Side-chain substitutions in a nanobody against an ABM domain

The target is an ABM domain-containing protein from Actinomycetota, possibly a single domain of it. The site is a largely helical surface bordered by loops and strands.

Target sequence: MMATQVVRHFSSAVDPSDVDRVRRLFLEDVRPAFAGLPGCLGIELLINVTSNAGGLVDGMAMSRWESREAMDDALASRGVQEALVRITQFLRQEPVTRTFEVTA

Starting nanobody, 122 residues: QVQLQESGGGLVQPGGSLTLSCAASGYSDNTVALGWFRQAPGKENEGVAAIFASDGSTTYADSVKGRFTISRDNAKDTVYLRMNSLKPEDTAIYYCASHEWDPPEPELKTYWGQGTQVTVSS

Modelled complex:
């Protein structure tokens, strides 16, 4: 049985004045921490362009994985955990995480 | 399980200095970082500084960079936040925080202390 690919969403919101700093952090710390991990097919930072949220910018880190197991192993790595701590410094909402199977 | 106890808050005049302490016990190999957050009246919680267990590197909010210094003692039982050039905008409850990877849970968990009040006013 072949492993099913999964997509993980990590959603929160940041102060508008922090958006550029968060983008730099993603490029300098988050993406490199994910790059080269077994089964990681990529990670992207998304910003909600339709949001009317009062004073905050909604965003999401979206990652794609060859399997659920690969994702779970990667999330346990020290590099990913340290990148998450750095991101947490900017979050103004409790992050929401969801994982989806790719079925189509 | 990590336990956190803050101390050192108080009233200080603008331009003054204050050092916060956080006694942390129950450290494990799963501790990723220790840090400080603050919450001003009517505002969201915000990260102030963190120090990483792996190599002692630090990160700071832009609003405090150059004024605040996070450090950890040689025994790694206590984390400090030295605050210089304090401004009225720094008035907040300051919380010590521990960021733990707690297997088998895949998510990073943050544990909080009770907070210590810092008030900067003339």
């Amino acid at each position: 049985m072949m492993a099913t690919q999964v997509v993980r969403h990590f959603s929160s919101a940041v102060d508008p004045s922090d958006v550029d700093r968060v983008r730099r952090l993603f490029l300098e710390d988050v993406r490199p921490a994910f790059a080269g991990l077994p089964g990681c097919l990529g990670i992207e930072l998304l910003i909600n362009v339709t949001s009317n949220a009062g004073g905050l910018v909604d965003g999401m880190a979206m990652s794609r994985w060859e399997s659920r197991e690969a994702m779970d192993d990667a999330l346990a790595s020290r590099g990913v955990q340290e990148a998450l701590v750095r991101i947490t410094q900017f979050l103004r909402q409790e992050p929401v995480t969801r994982t989806f199977e790719v079925t189509a | 399980q990590v336990q956190l106890q803050e101390s050192g808050g108080g009233l200080v005049q603008p331009g003054g200095s204050l050092t916060l302490s956080c006694a942390a016990s129950g450290y494990s190999d799963n501790t990723v970082a220790l840090g400080w957050f603050r919450q001003a009246p009517g505002k969201e919680n915000e990260g102030v500084a963190a120090i990483f267990a792996s190599d002692g590197s630090t990160t700071y909010a832009d609003s405090v960079k150059g004024r605040f210094t996070i450090s950890r003692d040689n025994a790694k039982d206590t984390v400090y936040l030295r605050m210089n050039s304090l401004k009225p905008e720094d008035t907040a409850i300051y919380y010590c925080a521990s960021h733990e990877w707690d297997p088998p849970e895949p998510e990073l968990k943050t544990y909080w202390g009770q907070g210590t009040q810092v008030t900067v006013s003339s």

Numbering is sequential along each chain and follows no antibody scheme. The nanobody's CDRs initially gather around target Q81, E82 and V85, while its framework reaches target R21, Q89 and R92. All structures and effects on binding are computed estimates, not measurements. Each step alters the binder and is compared with the baseline, the best design so far.

The first step, E107W in CDR3, is predicted to bind much like the baseline. The glutamate only grazes target R8 and T97, and tryptophan grazes only R8, so little appears to be at stake in this pose. E107 stays.

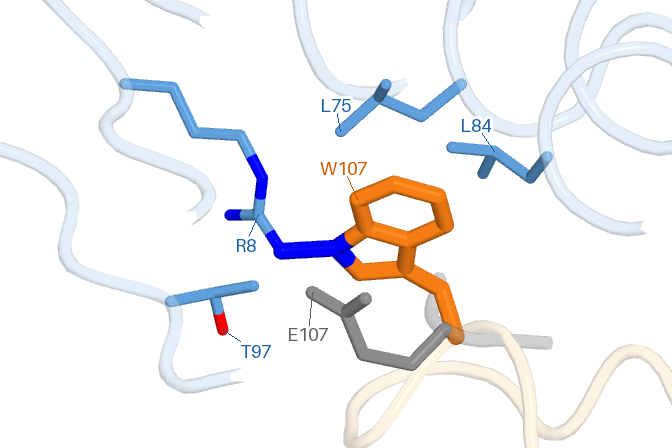
E107W near target R8, L75, L84 and T97, with the old side chain gray, the new one orange and target residues blue. These views use one predicted model apiece and draw its polar contacts as dashes; the text goes by what most predictions agree on, which may be fewer bonds.

For predicted binding, S54N in CDR2 is neutral. Asparagine keeps the serine's hydrogen bond to target E82 but gives up contact with target R78. Either small polar group seems adequate, and the baseline is unchanged.

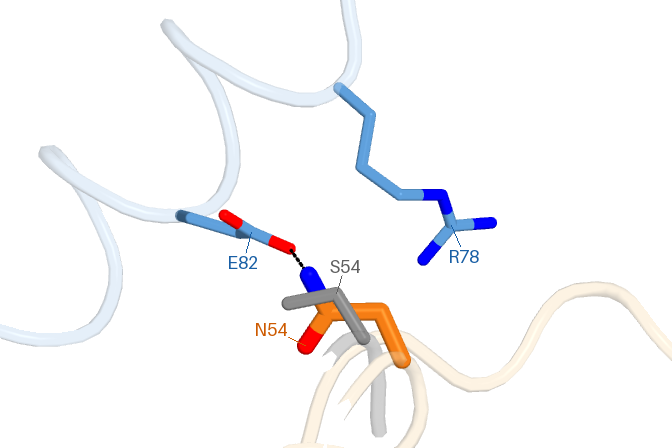
S54N beside target R78 and E82.

The double substitution S54Y and W101Y should bind more tightly, and it becomes the baseline. Binder Y54 trades the E82 hydrogen bond for one to target R78, against which it also rests. In CDR3, Y101 covers target A76 and Q81 as tryptophan did. The gain cannot be assigned to either substitution alone.

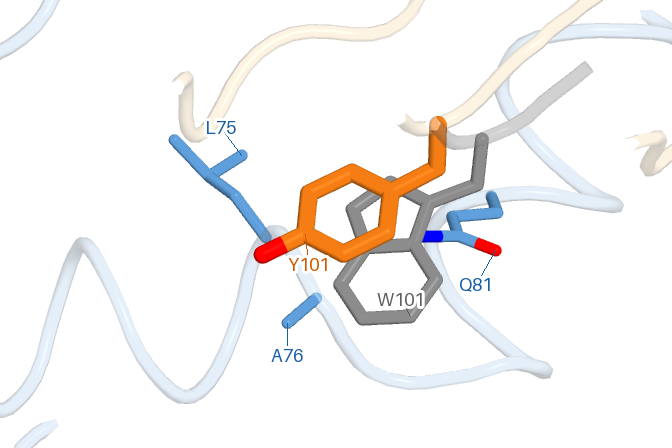
W101Y with target L75, A76 and Q81.

Combining A50Y and F52L in CDR2 proves strongly detrimental in the model and is rejected. In the baseline, binder A50 lies just within reach of target V85 and Q89, and F52 covers target E82, V85 and R86. The variant cannot be placed reliably, so crowding by tyrosine and loss of the phenyl ring both remain possible causes.

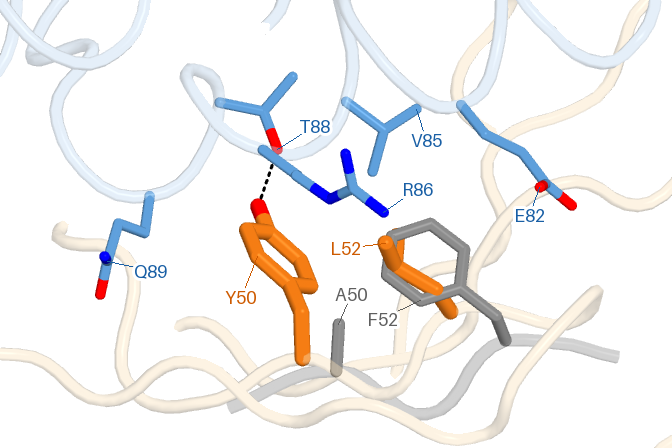
A50Y and F52L with target E82, V85, R86, T88 and Q89.

G35S in CDR1 probably gives a better binder, and it is carried forward. Glycine has no consistent target contact, serine just brushes target Q89, and binder F37 loses contact with target T88. These contacts hardly explain the gain, although serine may steady the nanobody's own structure.

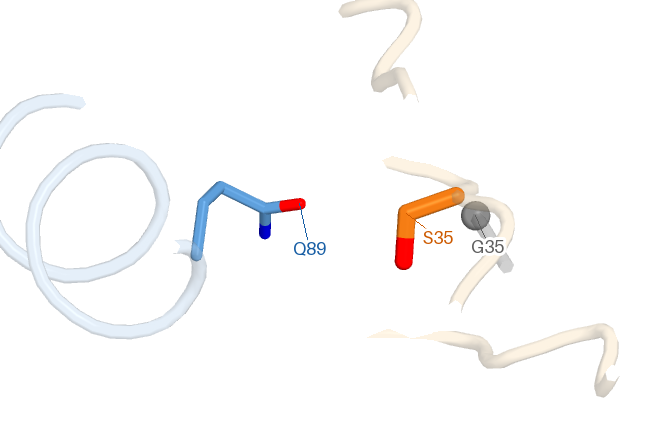
G35S near target Q89.

The CDR3 variant L108W is a weaker predicted binder and is dropped. Tryptophan meets target L84 and V85 as leucine does, but the backbone hydrogen bond from binder G47 to target Q89 disappears, along with contacts at target E82 and R21. The larger ring may disturb how the rest of the binder sits.

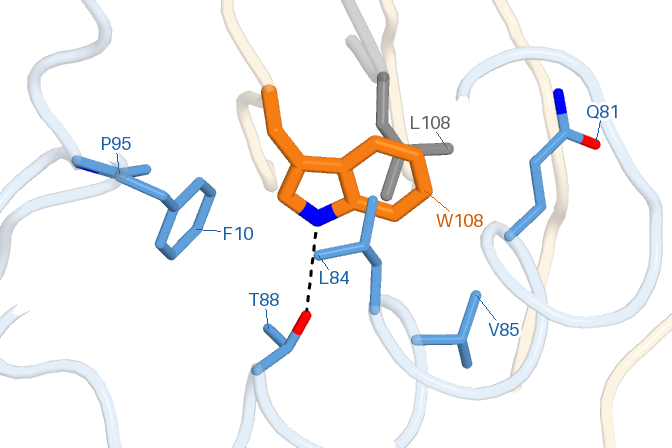
L108W among target F10, Q81, L84, V85, T88 and P95.

On its own, F52L is highly detrimental to modelled binding, and F52 stays. Leucine still reaches target E82 and V85 but not R86. A flat phenyl ring probably spans the valine and the aliphatic parts of its charged neighbours better. This substitution alone could account for the earlier loss with A50Y.

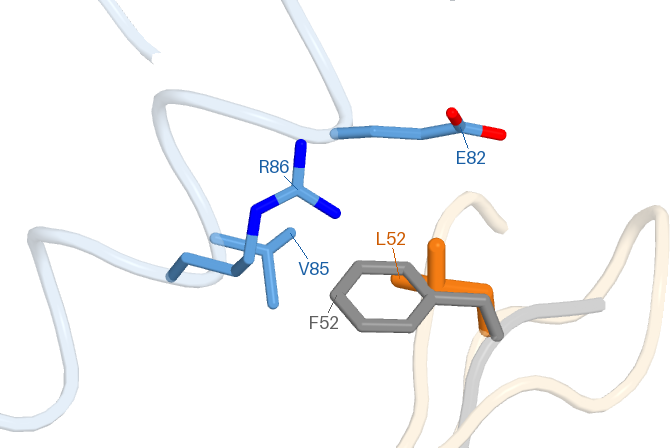
F52L against target E82, V85 and R86.

The S35Q mutant should bind far less tightly and is not kept. Glutamine gains a hydrogen bond to target T88, but binder F37 and G47 both lose their hold on target Q89. The longer side chain seems to crowd this patch at a cost the new bond cannot repay.

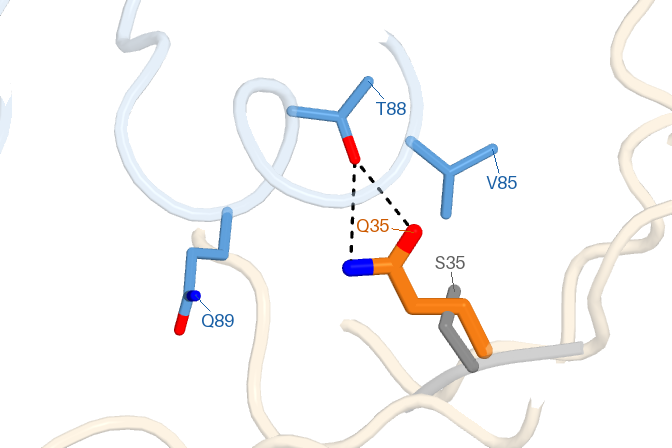
S35Q with target V85, T88 and Q89.

For F52V together with H99Y in CDR3, the computed verdict is unfavorable, and neither is adopted. The binder shifts, leaving V52 against target V85 and Q89 and away from E82 and R86. Binder Y99 has no lasting target contact, whereas histidine rested on V85. New backbone hydrogen bonds to target R78 and R92 apparently do not compensate.

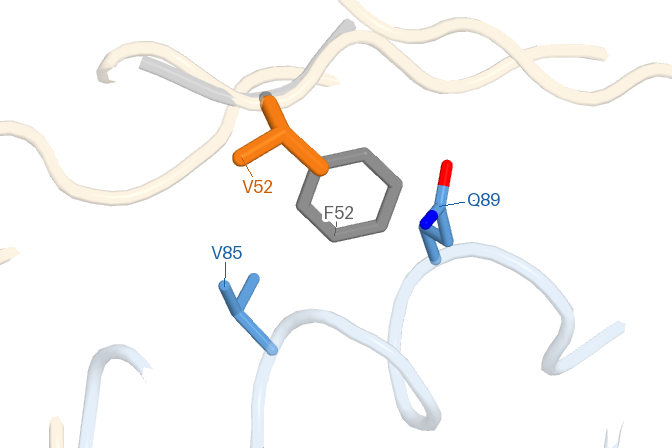
F52V near target V85 and Q89, with the old binder laid onto the new pose.

A50D with E107N probably makes a much worse binder, so the baseline stands. Binder E107, which by now forms a salt bridge with target R8 and a hydrogen bond to target T97, gives way to an asparagine with only glancing contacts. Binder D50 puts a charge near hydrophobic target V85, and the pose moves. Either change could be responsible.

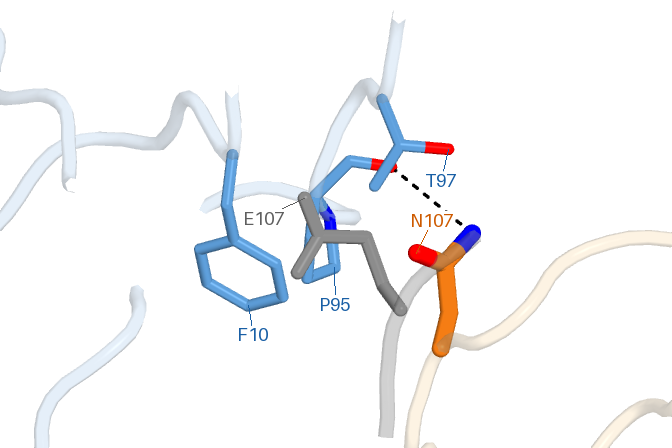
E107N near target F10, P95 and T97, with the old binder laid onto the new pose.

The CDR1 variant combining V32T and A33W is predicted to be far weaker and is discarded. Both original residues lie against target V85, and binder V32 also meets target Q81 and E82. No dependable pose emerges for the variant. Added bulk or polarity may spoil a close fit, but the two effects are not separated.

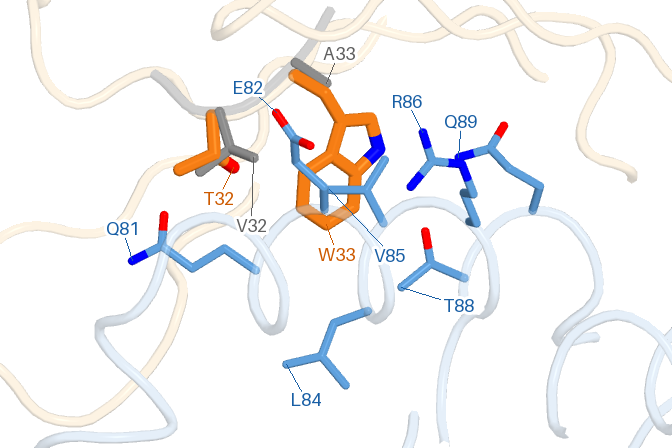
V32T and A33W laid onto the earlier pose, with target Q81, E82, L84, V85, R86, T88 and Q89.

In terms of expected binding, Y101I is detrimental, and tyrosine remains. Isoleucine keeps contact with target Q81 but loses A76. Tryptophan and tyrosine both reach the pair, which suggests that this surface suits a broad aromatic ring.

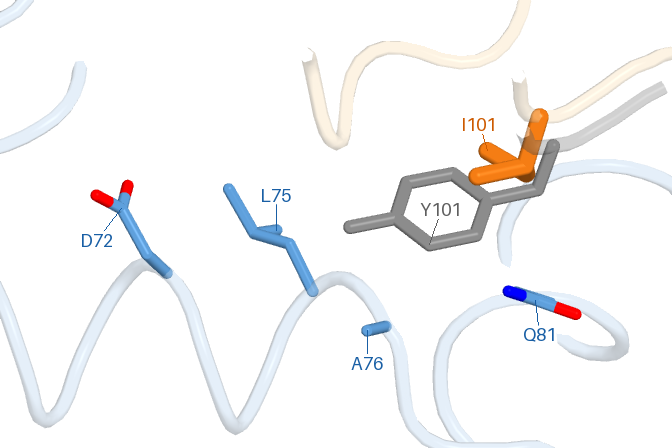
Y101I with target D72, L75, A76 and Q81.

The V32Q mutant should bind much more weakly and is set aside. Glutamine retains only target Q81, losing the valine's contacts with E82 and V85. A compact nonpolar group probably fits this spot better than a long polar one.

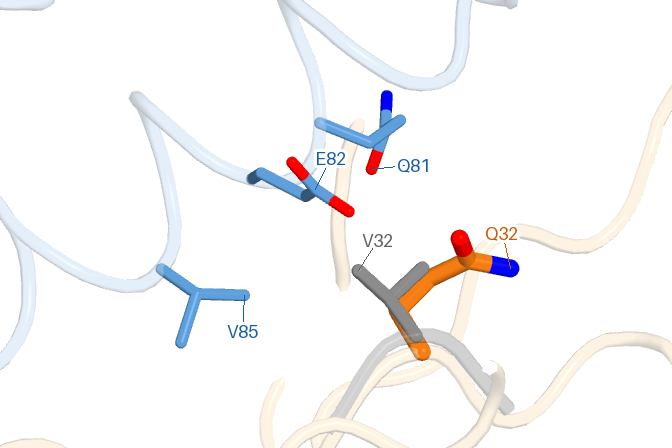
V32Q with target Q81, E82 and V85.

S35A with T59S in CDR2 is judged detrimental by the prediction, and both are dropped. Before and after, binder position 35 skims target Q89 and position 59 skims target R86. Binder H99 gains a hydrogen bond to Q89, while binder D62 rests less closely on target R21. The contacts offer no clear explanation.

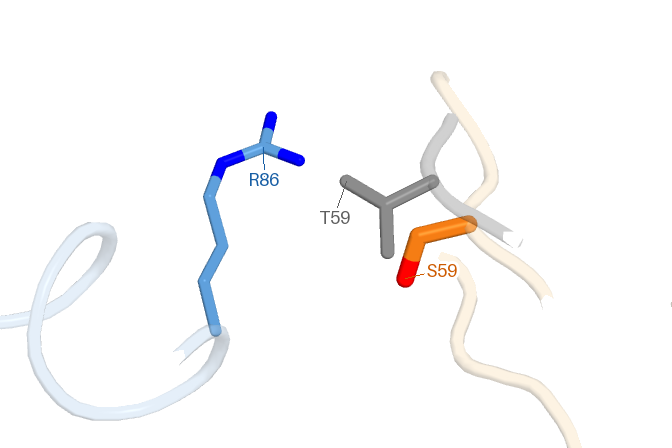
T59S near target R86.

F52Q is probably a far worse binder, and phenylalanine is retained. The ring's contacts with target E82, V85 and R86 give way to a complex too uncertain to interpret. A flexible amide is presumably a poor replacement for a broad nonpolar face.

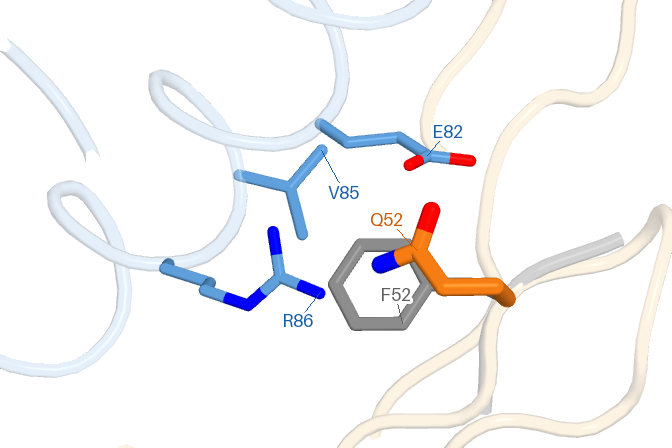
F52Q laid onto the earlier pose, with target E82, V85 and R86.

The Y54T variant is about equal to the baseline in predicted binding, so Y54 stays. Threonine rests on target R78 as tyrosine does and restores the hydrogen bond to target E82. This tolerance hints that W101Y drove the earlier joint gain, though it is never tested alone.

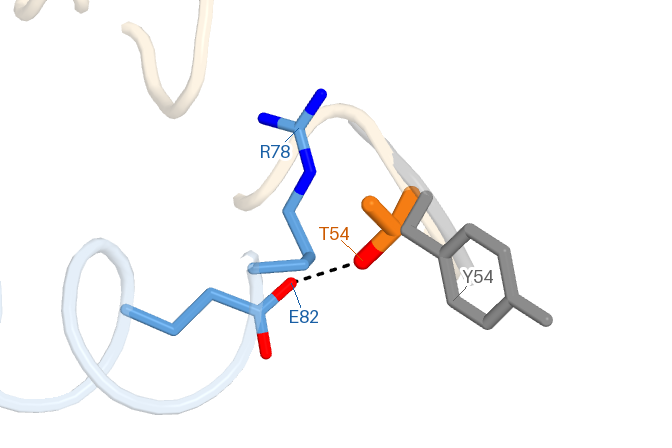
Y54T beside target R78 and E82.

Taken alone, H99Y is beneficial for modelled binding, and it joins the baseline. Tyrosine keeps the histidine's contact with target V85 and adds hydrogen bonds to target T88 and Q89, plausibly through the longer reach of its hydroxyl. These seem to outweigh lost contacts elsewhere, including that of binder V32 with target E82. The earlier loss in combination therefore points to F52V.

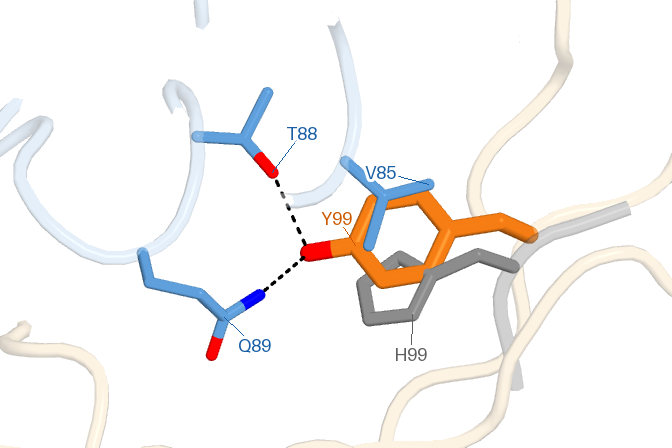
H99Y with target V85, T88 and Q89.

The CDR3 mutant P106V should bind far less well and is rejected. Valine keeps the proline's contact with target D72 and adds L75, which binder E107 in turn loses. So small an exchange does not explain the drop, but proline's rigid backbone may hold the loop in shape.

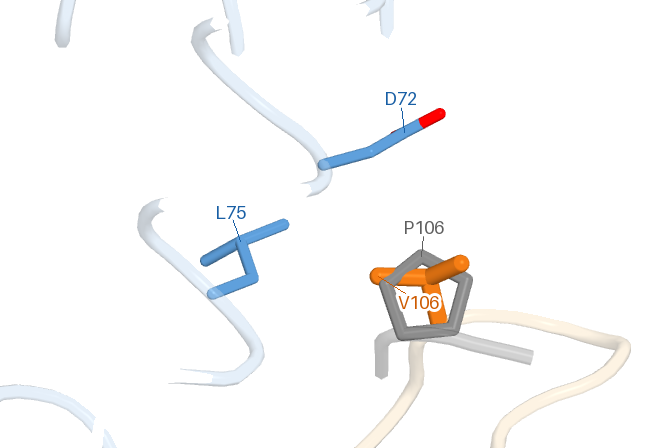
P106V near target D72 and L75.

F52Y with T59V comes out as detrimental in the prediction, leaving the baseline in place. Binder Y52 keeps target E82 and V85 and hydrogen bonds to the E82 backbone, but loses R86, as leucine and valine did. Binder V59 still grazes target R86 but no longer Q89. Neither substitution can be blamed alone.

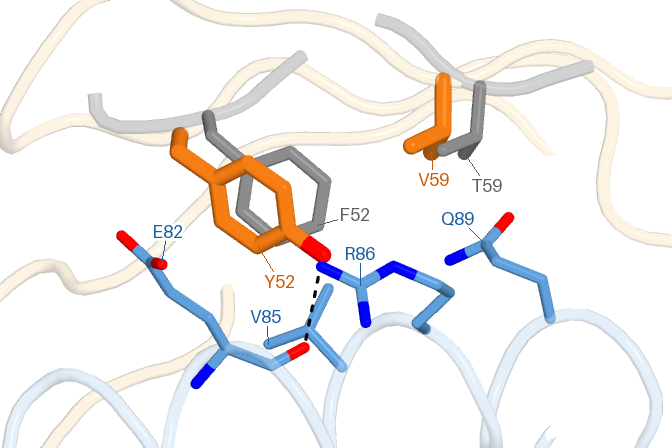
F52Y and T59V with target E82, V85, R86 and Q89.

The best design carries G35S, S54Y, H99Y and W101Y. It is predicted to bind far better than the starting nanobody, with a confidently modelled interface.

Final sequence: QVQLQESGGGLVQPGGSLTLSCAASGYSDNTVALSWFRQAPGKENEGVAAIFAYDGSTTYADSVKGRFTISRDNAKDTVYLRMNSLKPEDTAIYYCASYEYDPPEPELKTYWGQGTQVTVSS

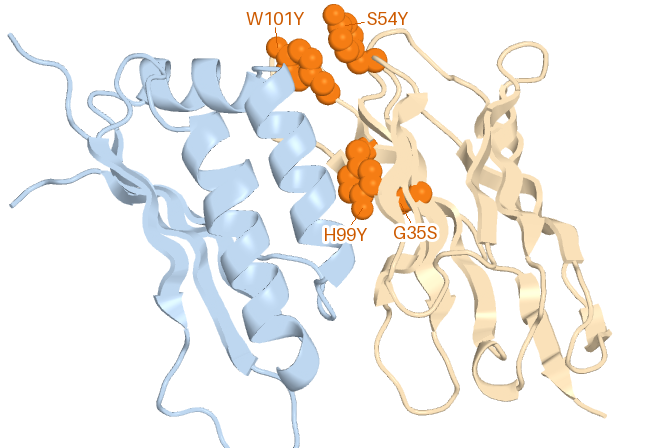
The final complex, with the target pale blue, the binder pale orange and side chains that differ from the start as orange spheres.

The predictions favor aromatic side chains along the target's helical surface: binder F52 across target E82, V85 and R86, binder Y99 on V85 with hydrogen bonds to T88 and Q89, and binder Y101 over A76 and Q81. Around these they favor compact residues at binder positions 32, 33 and 50, serine at 35, proline at 106 and leucine at 108, although 33 and 50 are varied only in pairs. Position 54 accepts tyrosine or a small polar residue.

At the edges, the favored model retains salt bridges from binder E46, D62 and E107 to target R92, R21 and R8 respectively, and the backbone hydrogen bond from binder G47 to target Q89. The predictions argue against replacing F52 or P106, removing the ring at 101, or enlarging positions 32, 35 and 108, even when the larger side chain offers a new hydrogen bond.